# Designing a minibinder against a HicA family toxin

The target is a type II toxin-antitoxin system HicA family toxin from Planctomycetota.

Target sequence: MKRLSGKDMCRALERKGWRFARIKSSHHIYISPDGLRSVPVPVHGNKTLPIGTQRVFMRQTGLSTADL

Starting binder: MTQKELLKAIENFIIELFLKDPKVSEKNAQKIEKFIEDNGAEIALAEQDEYIISVVFEYKGGEFMALVLKPKPGEKITPDVVKDHMFIFRLQ

In silico complex, binder last:
């Protein structure tokens, strides 16, 4: 599976219609297209996310491997 | 204990833990994992690297995630600073 940084995750979410809301202590908070859910994406420079954490965020947001 | 009460207990535990030892480390990740499991949750994921501790757990029919991020070097470690570097939330 292609490994993503938090920044890469944020860009993928934006392409899928999620909206940036705010930053809190390196969590970049995104709101779902329907406005009902939010996720706090950890961003630390260009460092890749731990693989299990990436998988959890993909499940939570509906990102597939094709969207990477 | 309710789901809400468990999440608050986890928050308080992490605050106390980081006031004593403010490191994103394997040792602290294991302590967080053990606390969650000892309170009756089932661990689905426990990971850490240099900057992030991630724990996913199941409790009373819900799935939740605790994220803890490393404070900046030189930040004063107070309860509010620790709280600002964590996010504990329901998945899905």
């Amino acid at each position: 599976m292609k490994r993503l940084s938090g920044k890469d995750m944020c860009r993928a979410l934006e392409r899928k219609g999620w909206r940036f809301a705010r930053i809190k202590s390196s969590h970049h908070i995104y709101i779902s297209p329907d406005g009902l859910r939010s996720v706090p994406v950890p961003v630390h420079g260009n460092k890749t996310l731990p693989i299990g954490t990436q998988r959890v965020f993909m499940r939570q947001t509906g990102l597939s491997t094709a969207d990477l | 204990m309710t789901q809400k009460e468990l999440l608050k207990a986890i928050e308080n535990f992490i605050i106390e833990l980081f006031l004593k030892d403010p490191k994103v480390s394997e040792k602290n990740a294991q302590k967080i994992e053990k606390f969650i499991e000892d309170n009756g949750a089932e661990i689905a994921l426990a990971e850490q690297d240099e900057y992030i501790i991630s724990v996913v757990f199941e409790y009373k029919g819900g799935e939740f995630m605790a994220l803890v991020l490393k404070p900046k070097p030189g930040e004063k470690i107070t309860p509010d600073v620790v709280k600002d570097h964590m996010f504990i939330f329901r998945l899905q």

All structures and binding effects described here are computed by a model, not measured.

## The binder's sheet and adjoining loops

The first variant carries L67G and is predicted to be a far looser binder than the starting design, which serves as the template until a variant improves on it. In strand 3, binder L67 rests against target P42 and F57, whereas glycine keeps no steady contact. Removing the side chain probably leaves a hole over this nonpolar patch.

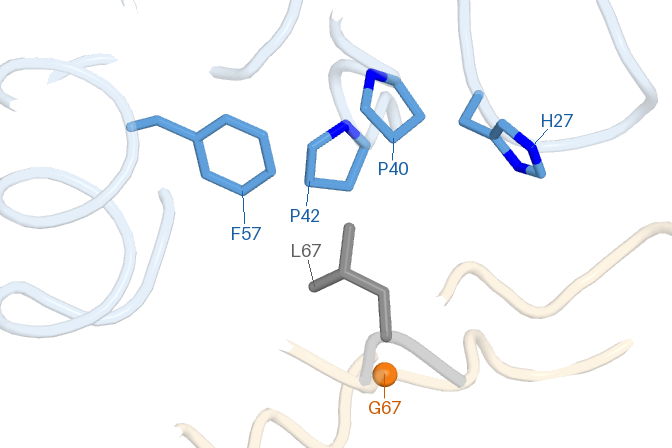
L67G beside target H27, P40, P42 and F57, with the old side chain in gray, the new one in orange and target residues in blue. Each close-up shows one of several predicted models, with close polar atoms joined by dashes; some don't hold up in repeat predictions, and the text doesn't count them.

With L91T, the binder likely ranks below the template in predicted affinity. Binder L91, in the C-terminal loop, touches target V56 and Q60, but the shorter, more polar threonine reaches only V56. Neighbouring binder Q92 also loses its backbone hydrogen bond to target Q60, suggesting that leucine helps seat the tail.

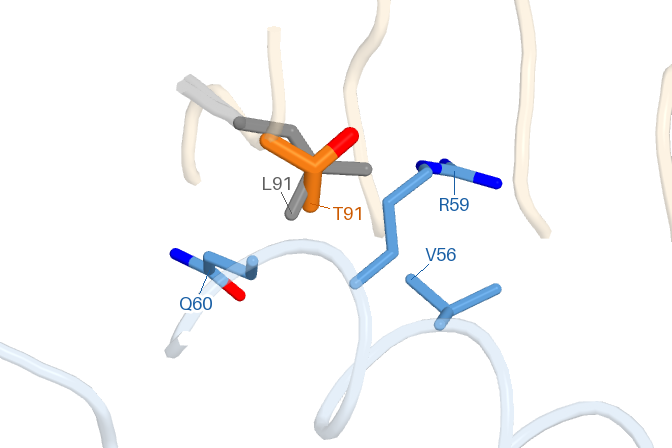
L91T with target V56, R59 and Q60.

With Y51W, the model suggests that the binder may well hold the target more avidly. Tyrosine in this binder loop meets target H44 and K47. Tryptophan keeps both and adds target P42, V43 and L49, probably because its larger ring system covers more nonpolar surface. This variant becomes the template.

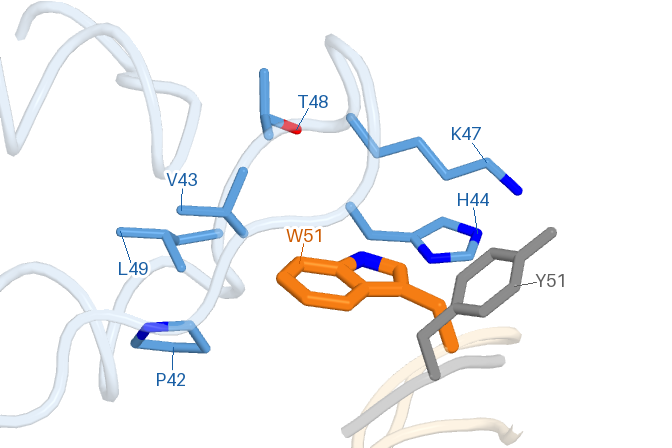
Y51W among target P42, V43, H44, K47, T48 and L49.

Once E47K is introduced, binding is expected to fall far below that of the template. Binder E47, in strand 1, lies against target P50 and G52 and hydrogen bonds to the backbone of G52 and T53 and to the T53 side chain. Lysine retains only the P50 contact. A target helix begins here, and its exposed backbone NH groups plausibly call for an acceptor, which the lysine side chain cannot supply.

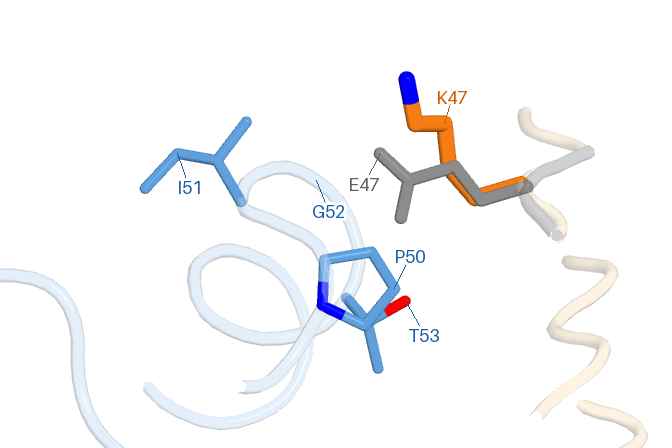
E47K next to target P50, I51, G52 and T53.

The next variant, M65N/M86H/Q92Y, is predicted to be a much looser binder than the template. Before the edits, binder M65 in strand 3 covers target T53, V56 and F57, while binder M86 in strand 4 only grazes target K24 and H27. The binder's terminal Q92 contacts target R37 and Q60. The variant cannot be placed reliably on the target, so its contacts are unknown. Losing the nonpolar methionine is a plausible cause, but the three effects cannot be separated.

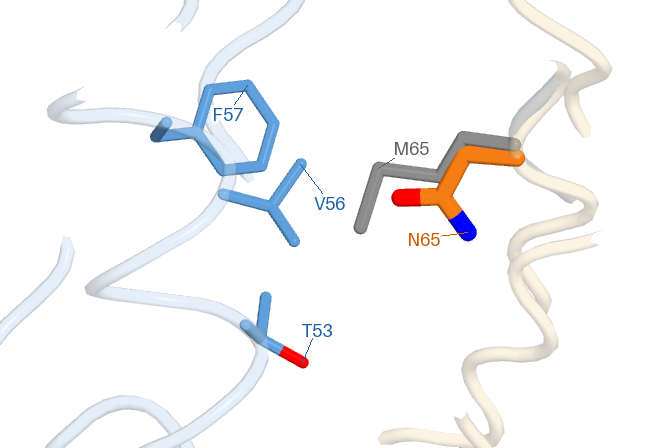
M65N, with the variant overlaid on the template's pose, near target T53, V56 and F57.

## Helix 2 and the rim of the interface

With Q30K, the binder likely ranks alongside the template in modelled affinity. Neither glutamine nor lysine at this helix 2 position makes lasting contact with the target, so the added charge has no evident partner. The edit is not kept.

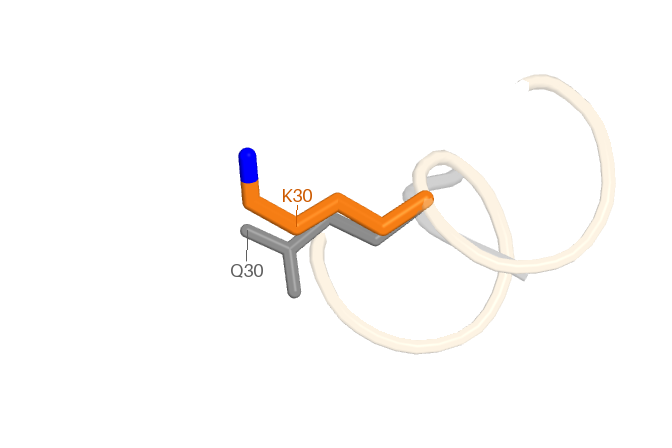
Q30K, with no target residue near enough to draw.

With L69D, the binder may well bind less avidly than the template, according to the prediction. Binder L69 in strand 3 nestles against target S26, H27 and P42. Aspartate hydrogen bonds to S26 and H27 instead, but both it and binder L67 lose contact with target P42. The new bonds apparently do not repay the lost packing and the cost of taking a charge out of water.

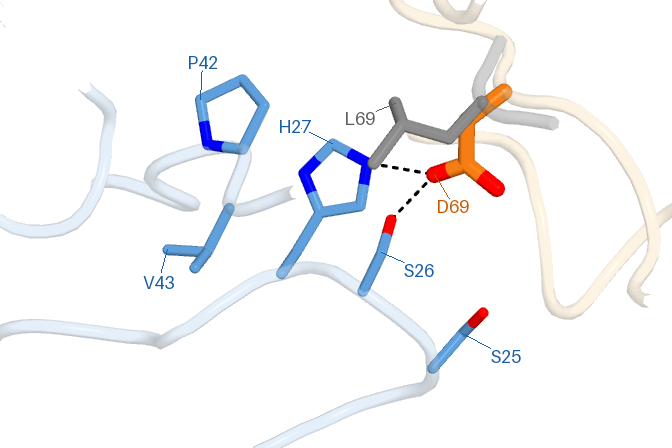
L69D facing target S25, S26, H27, P42 and V43.

Once E47L is in place, binding is expected to drop sharply relative to the template. Leucine touches only target G52 and makes none of glutamate's hydrogen bonds to G52 and T53. Since a neutral and a positive replacement both fare badly, the missing bonds are a likelier explanation than charge reversal alone.

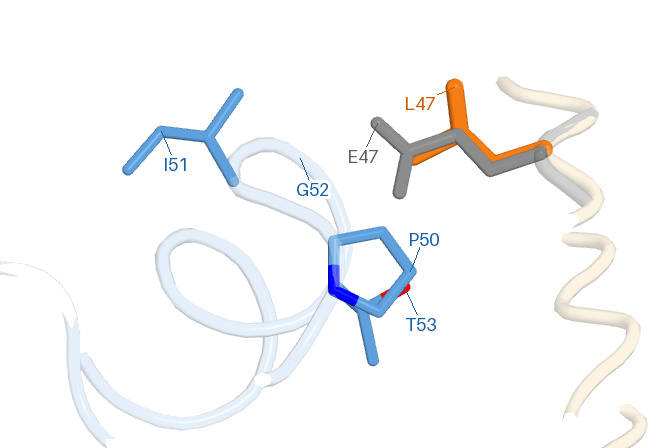
E47L beside target P50, I51, G52 and T53.

The combination K8E/E50D/F87I gives a binder predicted to be tighter than the template. Binder position 8, in helix 1, has no steady target contact before or after. In the loop, binder D50 keeps glutamate's salt bridge to target K47 but no longer packs against it. In strand 4, binder I87 retains phenylalanine's contacts with target H27 and P40 and gives up K24 and I29.

Meanwhile, binder M86 gains a backbone hydrogen bond to target K24. A smaller neighbour may let the strand settle closer, though no single edit can be credited. All three join Y51W in the template.

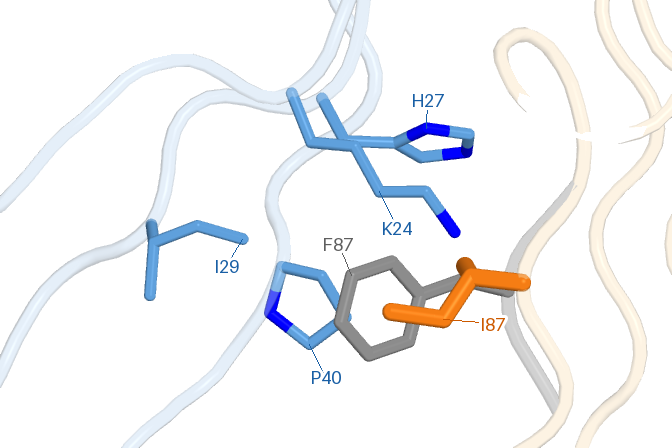
F87I with target K24, H27, I29 and P40.

## Strand 2 and the surrounding sheet

With V55F, the binder likely ranks level with the new template in computed affinity. Neither side chain at this strand 2 position steadily engages the target. Binder V56 picks up a contact with target V56 to no apparent benefit, and the edit is set aside.

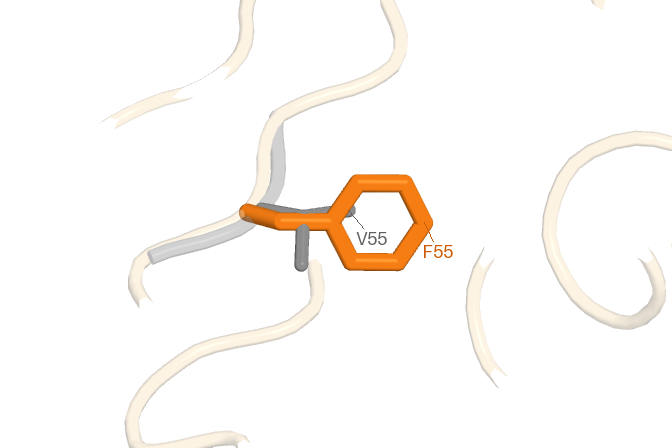
V55F, with no target residue within drawing range.

With S54V, the modelled binder may well bind just as before. Binder S54 in strand 2 both touches and hydrogen bonds to target T53, while valine only touches it. The bond seems dispensable, or else the added nonpolar surface compensates. The template keeps serine.

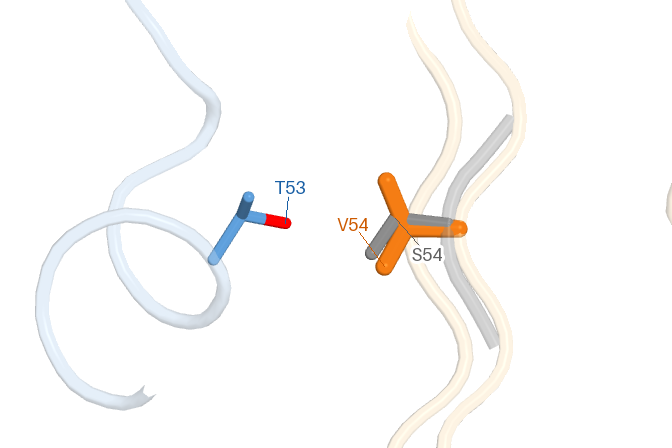
S54V opposite target T53.

Once L69S/D84Y/F89Y is introduced, binding is expected to decrease relative to the template. Binder S69 merely brushes target S25 and S26, giving up leucine's packing against S26, H27 and P42. In helix 3, where aspartate hardly reached the target, binder Y84 meets target K24 and S25 and hydrogen bonds to the S25 backbone. In strand 4, binder Y89 keeps target P40 but trades F57 for packing and a hydrogen bond with Q60.

Lost packing at binder position 69 would fit the L69D result, although either tyrosine could also contribute.

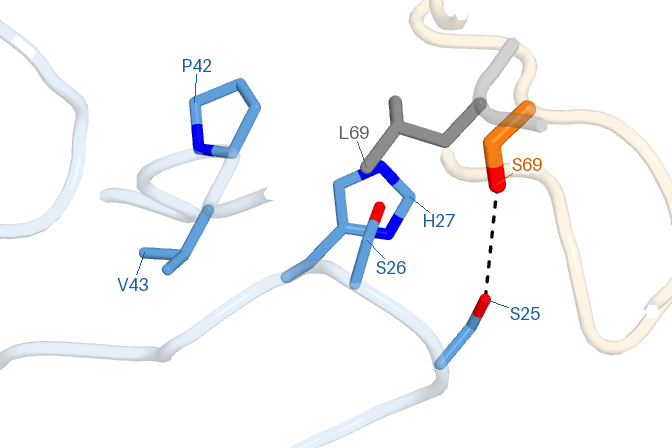
L69S near target S25, S26, H27, P42 and V43.

## Binder helices and the target loops at S25 and H44

The H85K variant is predicted to be as tight a binder as the template. Binder H85 in helix 3 leans on target S25 and hydrogen bonds to it. Lysine preserves only the bond, suggesting that the ring's packing adds little. The edit is not carried forward.

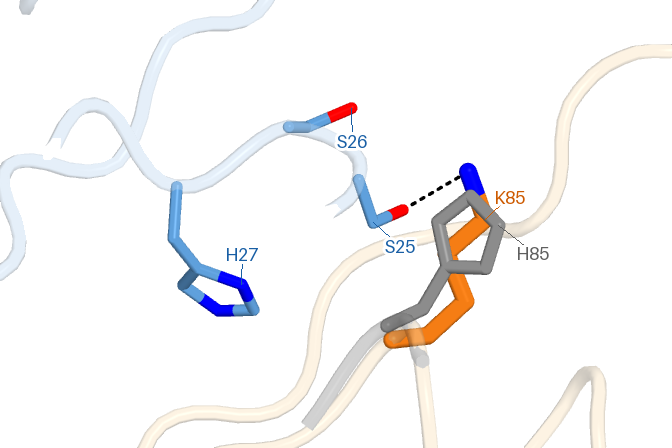
H85K beside target S25, S26 and H27.

With L7I, the binder likely ranks alongside the template in predicted binding. This conservative swap lies in helix 1, where neither residue has a stable target contact. Leucine stays.

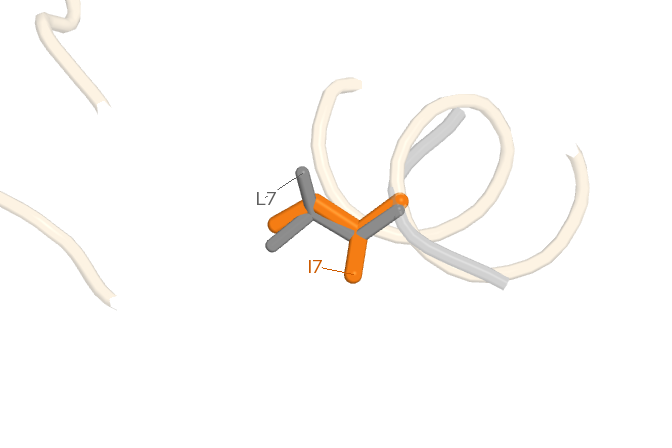
L7I, with no target residue close enough to show.

With K70S, the prediction is that the binder may well bind just as before. Binder K70, in the loop after strand 3, only skims target H44, so little seems to be lost when serine falls out of reach. The template is unchanged.

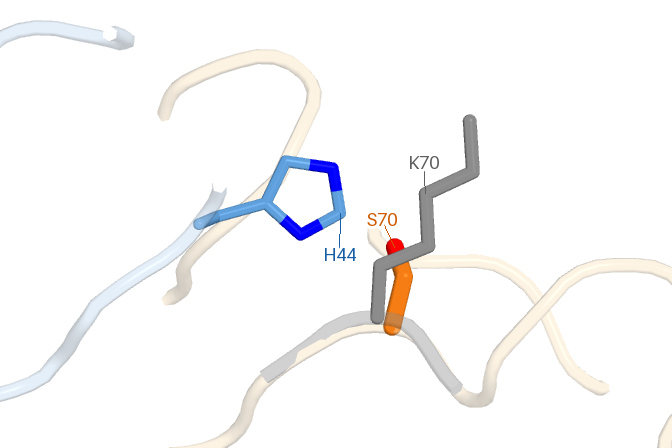
K70S with target H44.

Once S54V/L69M/K70I is considered, binding is expected to stay level with the template. Binder V54 again touches target T53 without the hydrogen bond, and binder I70 loses the glancing contact with target H44. Binder M69 covers target S26, H27 and P42 as leucine does, which supports the idea that this site prefers a sizeable nonpolar side chain. None of these edits is kept.

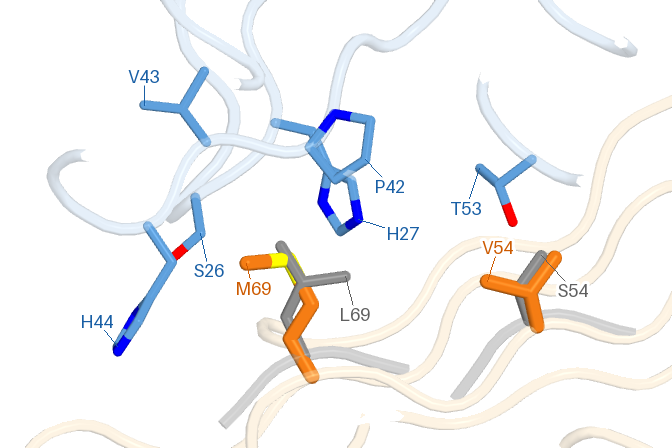
L69M and S54V with target S26, H27, P42, V43, H44 and T53.

With H85N, the resulting binder is modelled to be about as tight as the template. Like lysine, asparagine drops histidine's packing on target S25 but still hydrogen bonds to it, so quite different polar side chains appear to serve here. Histidine is retained.

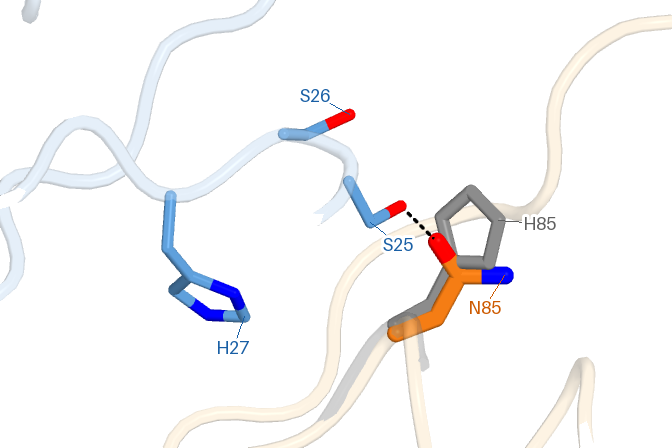
H85N next to target S25, S26 and H27.

With W51V, the binder likely ranks below the template in predicted affinity. In this template, binder W51 spans target P42, H44, K47 and L49 and hydrogen bonds to the backbone of target T48. Valine reaches only H44 and K47, as the original tyrosine did. Both comparisons point to the value of tryptophan's broad ring, perhaps helped by its NH donor.

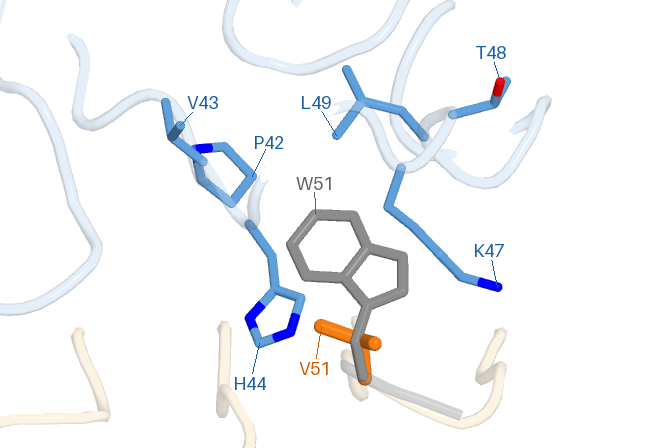
W51V among target P42, V43, H44, K47, T48 and L49.

## The whole interface

The best design carries K8E/E50D/Y51W/F87I. It is predicted to bind better than the starting design, and its interface is modelled with confidence.

Final binder: MTQKELLEAIENFIIELFLKDPKVSEKNAQKIEKFIEDNGAEIALAEQDDWIISVVFEYKGGEFMALVLKPKPGEKITPDVVKDHMIIFRLQ

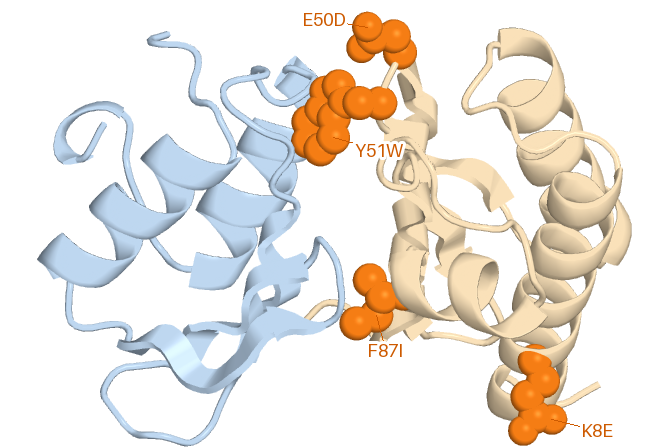
The final complex, with the target in pale blue, the binder in pale orange and side chains that differ from the start as orange spheres.

The predictions favor a binder that lays a nonpolar sheet face over target P40, P42, V56 and F57. Binder L67 has the strongest support within this face. Binder position 69 does best with leucine or methionine, and position 91 with leucine over threonine. Binder M65, I87 and F89 complete the surface, although their edits are evaluated only in combination.

Beside that face, the predictions favor glutamate at binder position 47, accepting hydrogen bonds from target G52 and T53, and tryptophan at binder position 51, spanning target P42 to L49. The final model also has salt bridges from binder D50 to target K47 and from binder E63 to target R59, whose individual worth is untested. Binder position 54 tolerates serine or valine, position 85 accepts several polar residues, and the single edits at 7, 30, 55 and 70 make little predicted difference.

The changes to avoid are removing the acceptor at binder position 47, shrinking the ring at 51, and replacing the interface leucines with small or polar residues, even when the replacement gains hydrogen bonds.